The target is a DUF3349 domain-containing protein from Chloroflexota, possibly a single domain of it. The site is a mostly helical surface that mixes acidic and hydrophobic side chains and includes adjoining loops.

Target sequence: MMPSKENMSEYFQRLLKVLQCAFTVPLWKEEYLPLIYYLYEETDLTEREVAFIVGQLISSNYMDVIHDVSEARTDFEPDENDMEELITRLEGCGFGAWAKDSIGYK

Starting nanobody (VHH): EVQLVESGGGLVQPGGSLRLSCVGSGRAISLLAMGWYRQAPGQEPEFLARIKVLGKIEYADSVKGRFTISRDLAKSTVYLQMDYLKPEDTAVYYCNAGPLRSRFVAWGQGTQVTVSS

Modelled complex:
């Protein structure tokens, strides 16, 4: 099923709640770069979608975050421990359930 | 912490089919992209297929149309259906999970596929 514009809004609202559970704002770049890396590399979210959702999480505009997305794609090497902690936090906050529901919308 | 076990390899005649399985274990396996690579002796590993967390599938051009990746989330298992096999497909096939540019990525031990008359 293709998501509608309204469903996409609810879809991102659920994701934002998961991220807000996993992270306490304010976040510094060292904390949110591993998240950007994971979302882009391991999920099907586009650069624009990643920039949008992380921008909502950290209360920054899309244009500022898109540069960080570019950095995460090319120059960032995630620390193994940072990735372990990130994935553990996301799982504990319901990322798996969100991801499974999202498969149904593709 | 993530562990992967491949199975389903073997000897098959040209034109035949095989189905490989990769069973994953460990916490959060469902939050990782999973994929297949192969390596023939003396060659670099070759990407074949990957299925991302939200279900997007990617194939190498060399196997598109002949190989099909699929996933059973309940069993933490990814499959590679290989059809119309050729001698050039002879290799050790590896499953992986996780980010490719990170030491967090896990690899299986490999399963041998031999396509020969």
């Amino acid at each position: 099923m293709m998501p509608s514009k309204e469903n996409m809004s609810e879809y991102f609202q659920r994701l934002l709640k998961v991220l807000q559970c996993a992270f306490t704002v304010p976040l510094w770049k060292e904390e949110y770069l591993p998240l950007i890396y994971y979302l882009y590399e391991e999920t099907d979210l586009t650069e624009r979608e990643v920039a949008f959702i992380v921008g909502q999480l950290i209360s920054s505009n899309y244009m500022d975050v898109i540069h960080d997305v570019s950095e995460a794609r090319t120059d960032f090497e995630p620390d193994e421990n940072d990735m372990e902690e990130l994935i553990t936090r996301l799982e504990g906050c319901g990322f798996g359930a969100w991801a499974k529901d999202s498969i149904g919308y593709k | 912490e993530v562990q992967l076990v491949e199975s389903g390899g073997g000897l098959v005649q040209p034109g035949g089919s095989l189905r490989l399985s990769c069973v994953g274990s460990g916490r959060a396996i469902s939050l990782l992209a999973m994929g297949w690579y192969r390596q023939a002796p003396g060659q670099e590993p070759e990407f074949l297929a990957r299925i991302k967390v939200l279900g997007k599938i990617e194939y190498a051009d060399s196997v598109k149309g002949r190989f099909t990746i699929s996933r059973d989330l309940a069993k933490s298992t990814v499959y590679l259906q290989m059809d119309y096999l050729k001698p050039e497909d002879t290799a050790v096939y590896y499953c992986n999970a996780g980010p490719l540019r990170s030491r967090f990525v896990a690899w299986g031990q490999g399963t041998q596929v031999t396509v020969s008359s």

Nothing here was measured: every structure and outcome is a prediction. Numbering runs sequentially along each chain, without antibody conventions, and residues belong to the binder unless marked as the target's. Each variant was built on and compared with the reference, the best design so far.

## Variant 1

In A28P/L31F/K56A/R103K, the outgoing L31 (CDR1) lay against target I87, L90, E91 and F95 and made a backbone hydrogen bond to target Y38. K56 (CDR2) rested on target D44, while A28 and R103 were peripheral.

The variant was a poorer predicted binder. F31 kept leucine's contacts and added target G96, but F104 in CDR3 lost target M83, E84 and I87. The larger ring may have shifted how the binder sat.

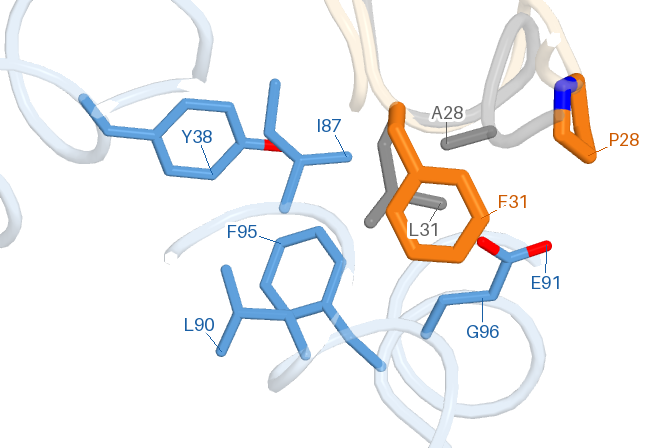
L31F and A28P near target Y38, I87 and F95, with old side chains gray, new ones orange and target residues blue. Here and below, any dashes link polar atoms that lie close in one sampled model; only those that persist from model to model count as bonds in the text.

## Variant 2

A28G/L31V/G98T again replaced L31, along with A28, which grazed target I87 and E91, and G98 (CDR3), which grazed target E42.

Binding was predicted to be much weaker, and no reliable complex emerged. Valine may be too short to cover leucine's hydrophobic patch.

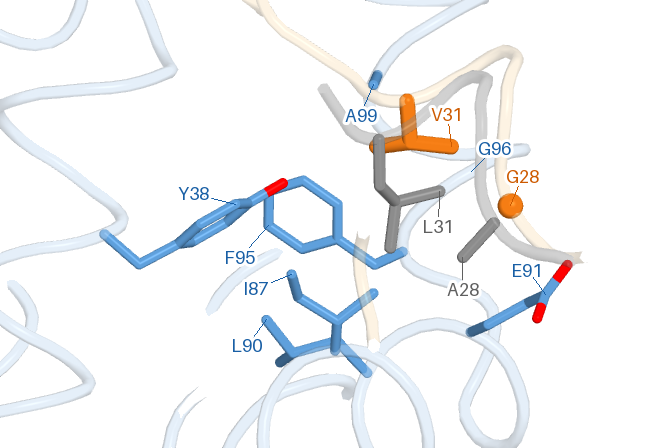
L31V and A28G, overlaid on the reference pose, near target I87, L90 and F95.

## Variant 3

R27K/V53N/L54Y changed R27 (CDR1), which formed a salt bridge with target E91, and two CDR2 residues. V53 paired its backbone with target E42, and L54 nestled among target T43, D44, L45, W98 and A99.

The set was predicted to be strongly deleterious, leaving the binder's placement uncertain. Polar groups may suit these aliphatic CDR2 positions poorly.

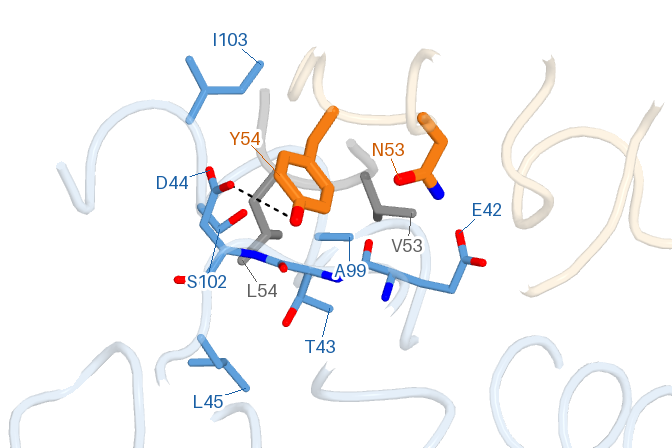
L54Y and V53N beside target E42, T43, D44 and A99.

## Variant 4

R50Y/R101W/F104I replaced R50 (CDR2) and R101 (CDR3), salt-bridged to target E42 and E41 respectively. F104 had covered target E80, M83, E84 and I87.

This was a far poorer predicted binder, without a dependable pose. Losing positive charges and a flat ring together plausibly hurt on this acidic, partly hydrophobic surface.

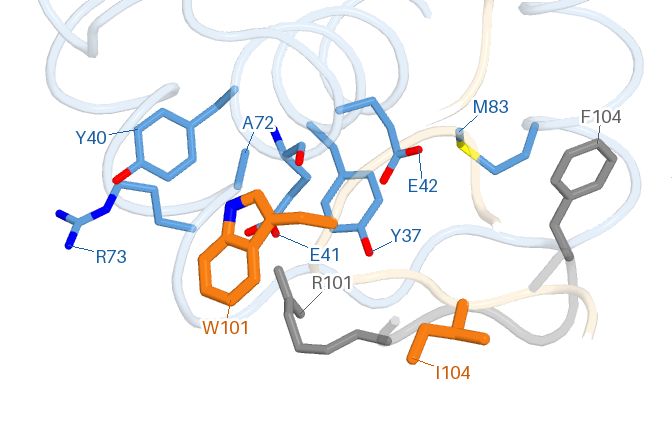
R101W and F104I, overlaid on the reference pose, near target Y37, E41 and M83.

## Variant 5

R27Y/A33Y/K56H altered R27, paired with target E91, and K56, beside target D44. A33 (CDR1) sat against target E42 and hydrogen-bonded to it through the backbone.

The variant was predicted to bind far more weakly, and its docking was unresolved. Tyrosine may not fit where alanine approached the target so closely.

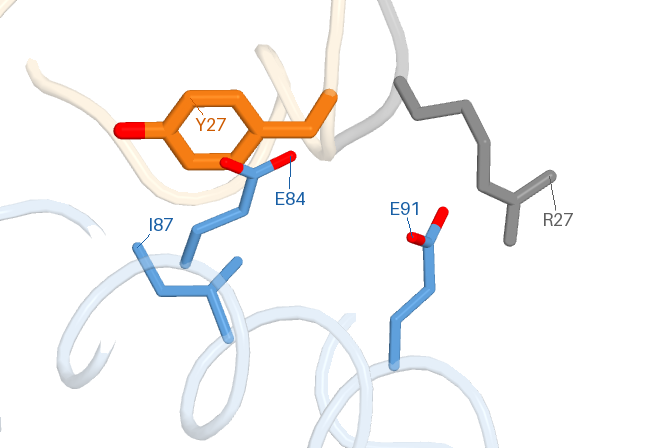
R27Y near target E84, I87 and E91.

## Variant 6

R27S/P99A/R101N shortened R27 and R101, the partners of target E91 and E41. R101 also hydrogen-bonded to the backbone of target A72, R73 and F76, and P99 (CDR3) leaned on target Y37 and E42.

Predicted binding was weaker. S27, A99 and N101 made hydrogen bonds to target E91, E42 and Y37 respectively, but the arginine salt bridges vanished, including that of R50. A new one between R103 and target E77 apparently did not compensate.

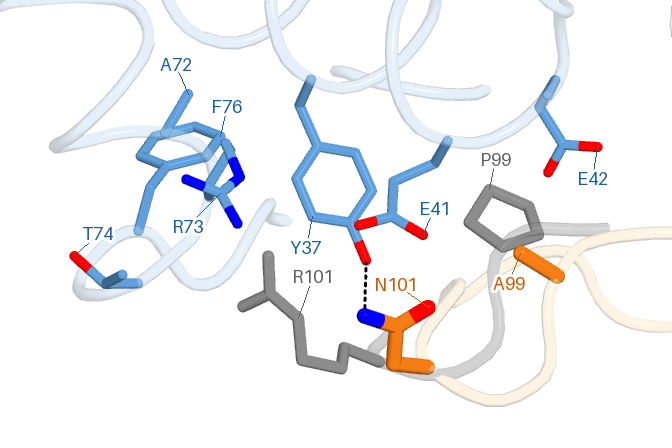
R101N and P99A near target Y37, E41 and E42.

## Variant 7

L31R/K56D/S102N/R103S replaced L31 on its hydrophobic patch, K56 at target D44, and two CDR3 residues that only brushed the target.

These replacements were predicted to be highly deleterious, and the complex could not be modelled reliably. Likely liabilities were a charge beside target I87 and F95 and an aspartate facing target D44.

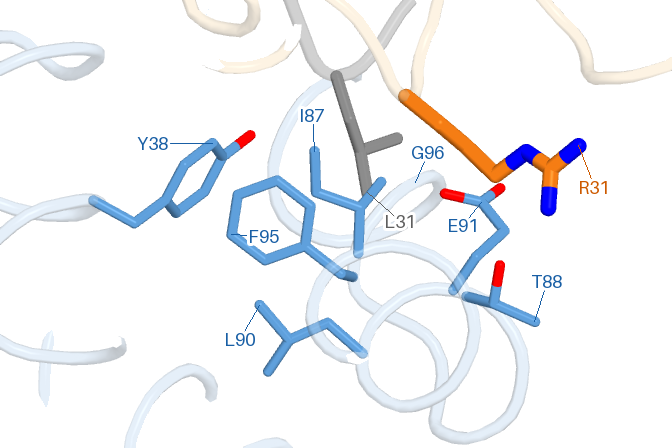
L31R among target Y38, I87, E91 and F95.

## Variant 8

L31Y/L54H/G98Y/L100Q exchanged the leucines lying against target I87 (L31) and target W98 (L54). G98 and L100 (CDR3) only skimmed target E42 and Y37.

A much poorer predicted binder resulted, with no trustworthy placement. Polar rings may match neither leucine site, though the bulk added at 98 could also have mattered.

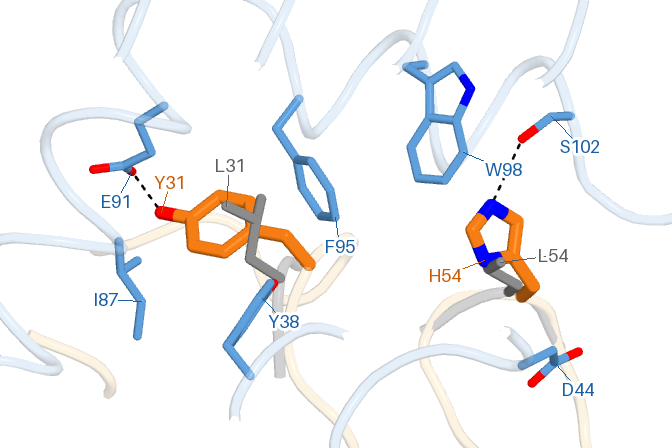
L54H and L31Y near target D44, I87, F95 and W98.

## Variant 9

R50I/L54W/L100V/F104W took away the R50 salt bridge to target E42 and trimmed the peripheral L100. It enlarged L54, next to target W98, and F104, next to target M83.

Predicted binding weakened sharply, and no pose was convincing. Tryptophan is hydrophobic but may be too large for either site.

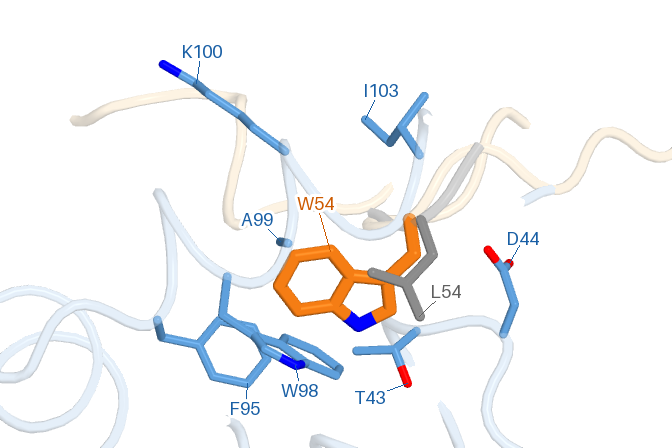
L54W, overlaid on the reference pose, near target D44, W98 and A99.

## Variant 10

V53I/K56G/R103K/F104Y changed V53, against target E42 and T43, and K56, against target D44. R103 grazed target E80, and F104 lay across target E80, M83, E84 and I87.

The variant was predicted to bind more tightly and became the reference. I53 kept its backbone bond and reached target F95 and A99, while G56 still bonded to target D44 without a side chain. Y104 stayed on target M83, E84 and I87, and K103 remained marginal. Isoleucine's extra hydrophobic reach is a plausible contributor, although no replacement was isolated.

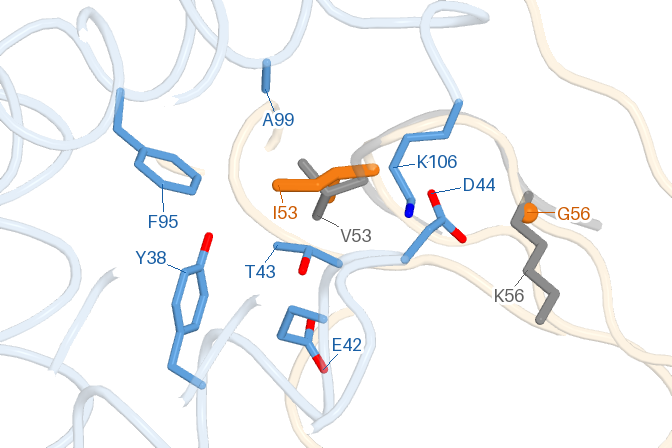
V53I and K56G near target E42, D44, F95 and A99.

## Variant 11

A28P/L100P/V105A involved residues at the margins: A28 brushed target I87, L100 brushed target Y37, and V105 (CDR3) had no lasting contact.

The combination was predicted to be beneficial and was carried forward. P28 settled against target E91, while P100 and A105 made no stable contact. R27 gained a salt bridge with target E84, and the backbone of framework E1 bonded to the same glutamate. R50 lost its bridge to target E42. The prolines may have helped by stiffening their loops. A28P and R103K had both appeared in variant 1, so neither ensured an improvement.

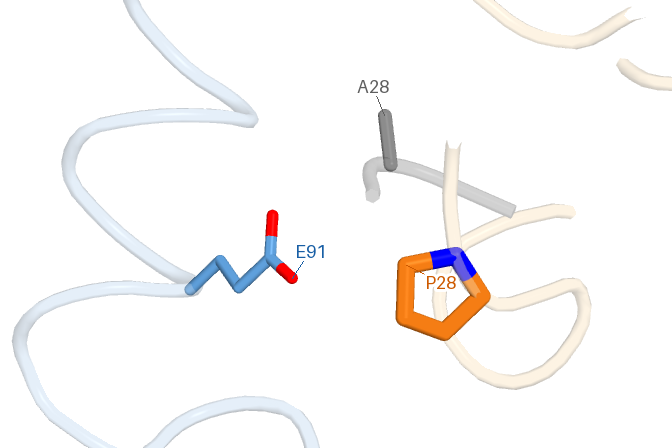
A28P beside target E91, with the earlier binder overlaid on the variant's pose.

## Variant 12

R50Y/K52N/G56K lay wholly in CDR2. R50 now only skirted target E41 and E42, K52 rested on target T43 and D44, and the G56 backbone bonded to target D44.

This variant was predicted to bind much more weakly. Y50 had no persistent contact, and N52 hydrogen-bonded to target D44. K56 touched that aspartate but lost the backbone bond. L31, A33 and I53 also shed contacts, suggesting a disturbance that spread across the interface.

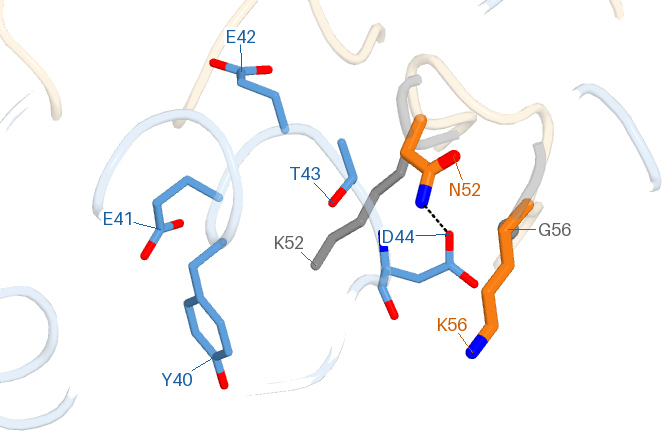
K52N and G56K beside target E42, T43 and D44.

## Variant 13

L31R/K52H/L54N/Y104V replaced L31, on target I87, E91 and F95, and K52 and L54, both along target T43 and D44. In the reference, Y104 touched target Y37, E80, M83 and I87 and hydrogen-bonded to target E42.

The predicted effect was severely deleterious, with no credible complex. Hydrophobic contact was probably sacrificed in all three loops at once.

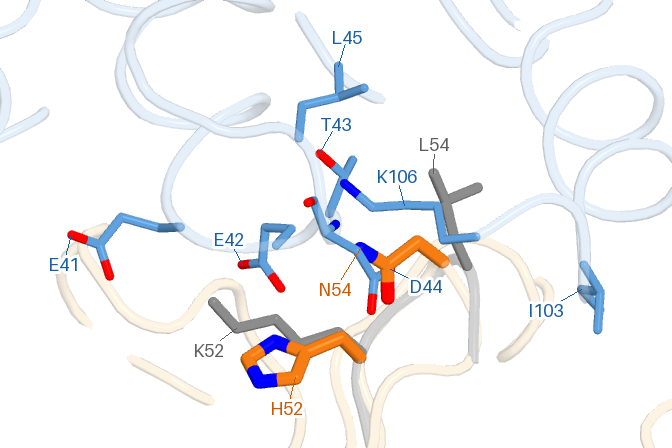
L54N and K52H, overlaid on the reference pose, near target T43, D44 and L45.

## Variant 14

I29L/S30I/L32Y/S102A changed lightly engaged residues, mostly in CDR1. I29 had no lasting contact, S30 grazed target G96 and A99, L32 grazed target E42 and I87, and S102 grazed target Y37.

This was a better predicted binder and took over as the reference. I30 lay against target G96, A99 and K100, and Y32 against target I87, while L29 and A102 stayed essentially uninvolved. R27 gained further contact with target E84 and T88, although P28 lost target E91 and L31 lost target F95. The larger side chains at 30 and 32 probably covered previously unused surface.

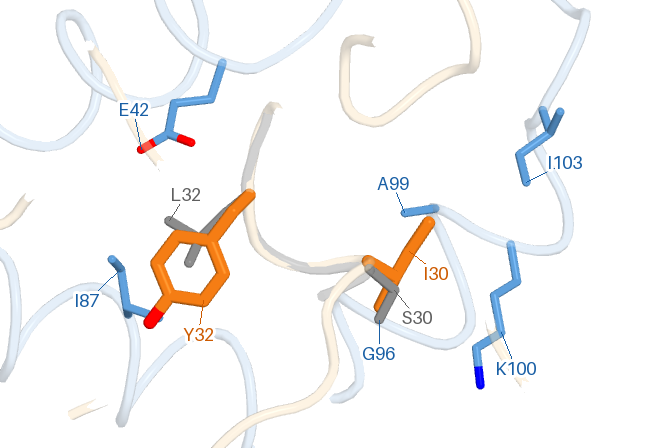
S30I and L32Y near target I87, G96, A99 and K100.

## Variant 15

Y32E/I53W/G55Y/G56A replaced Y32, on target I87, and I53, on target E42, T43 and F95. It also gave side chains to the CDR2 glycines beside target D44.

Much weaker binding was predicted, and the pose was uncertain. The large rings may have crowded CDR2, while E32 brought negative charge to an acidic site.

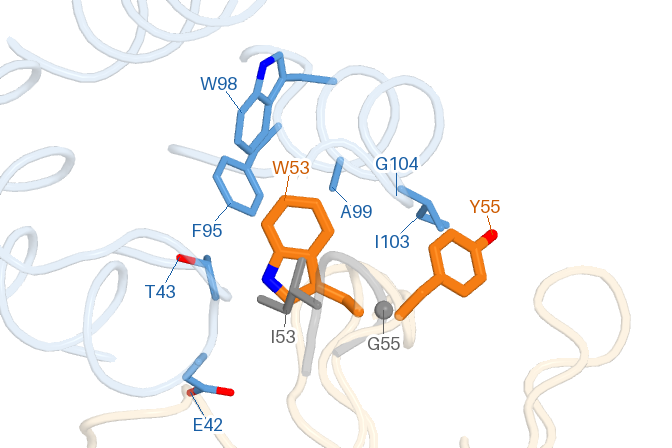
I53W and G55Y, overlaid on the reference pose, near target E42, T43 and F95.

## Variant 16

I30D/L31F/G56I/E58K altered I30, on target G96, A99 and K100, and L31, on target I87 and E91. G56 bonded to target D44, and E58 (CDR2) had no stable contact.

The set was predicted to be deleterious. D30 formed a salt bridge with target K100, F31 added target F95 and G96, and I56 kept the backbone bond and reached target K106. K58 stayed clear. The bridge may not have repaid the loss of I30's hydrophobic contact, and R27 also lost part of its hold on target E84 and T88.

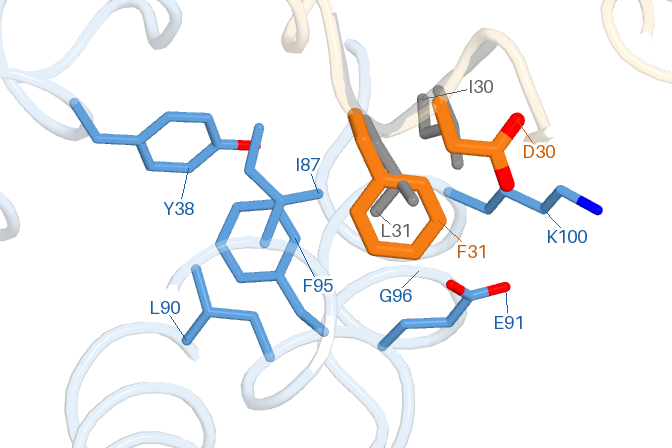
L31F and I30D near target I87, F95, G96 and K100.

## Variant 17

R27K/G55S/P99D/Y104L changed R27, engaged with target E84, I87 and T88, and G55, which skimmed target D44. P99 lay on target Y37, E41 and E42, and Y104 stretched from target E42 to M83 and I87.

It was a far poorer predicted binder, lacking a reliable pose. D99 would face glutamates, and leucine offers neither tyrosine's ring nor its hydroxyl.

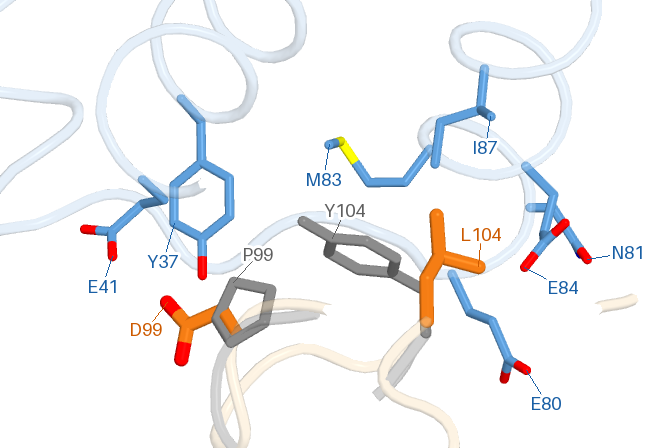
Y104L and P99D, overlaid on the reference pose, near target Y37, E41, M83 and I87.

## What the predictions favor

The best design was variant 14, which also carried the replacements of variants 10 and 11. It was a far better predicted binder than the start, with a confidently modelled interface.

Final sequence: EVQLVESGGGLVQPGGSLRLSCVGSGRPLILYAMGWYRQAPGQEPEFLARIKILGGIEYADSVKGRFTISRDLAKSTVYLQMDYLKPEDTAVYYCNAGPPRAKYAAWGQGTQVTVSS

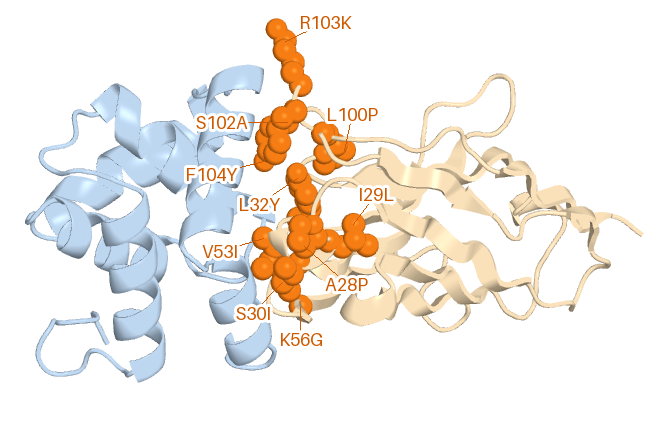
The final complex, with the target pale blue, the binder pale orange and side chains that differ from the start as orange spheres.

Replacements always came in groups, so preferences at single positions are inferences. The predictions favored medium-sized aliphatic side chains at I30, L31, I53 and L54, covering target I87 and the stretch from target F95 to K100. They favored aromatic rings at Y32 and Y104 around target I87, with Y104 also hydrogen-bonding to target E42. Arginine suited position 27, by target E84 and T88, and proline suited 99, against target Y37, E41 and E42.

The backbone carried much of the polar recognition: L31 bonded to target Y38, A33 and I53 to target E42, and L54 and G56 to target D44. Keeping 33, 55 and 56 small appeared compatible with that close approach. The starting salt bridges of R50 and R101 were absent from the final interface, although no variant replacing either arginine improved.

The predictions argued against replacing L31 or L54, crowding CDR2 with large rings, making 104 aliphatic, or placing acidic side chains opposite the target's carboxylates.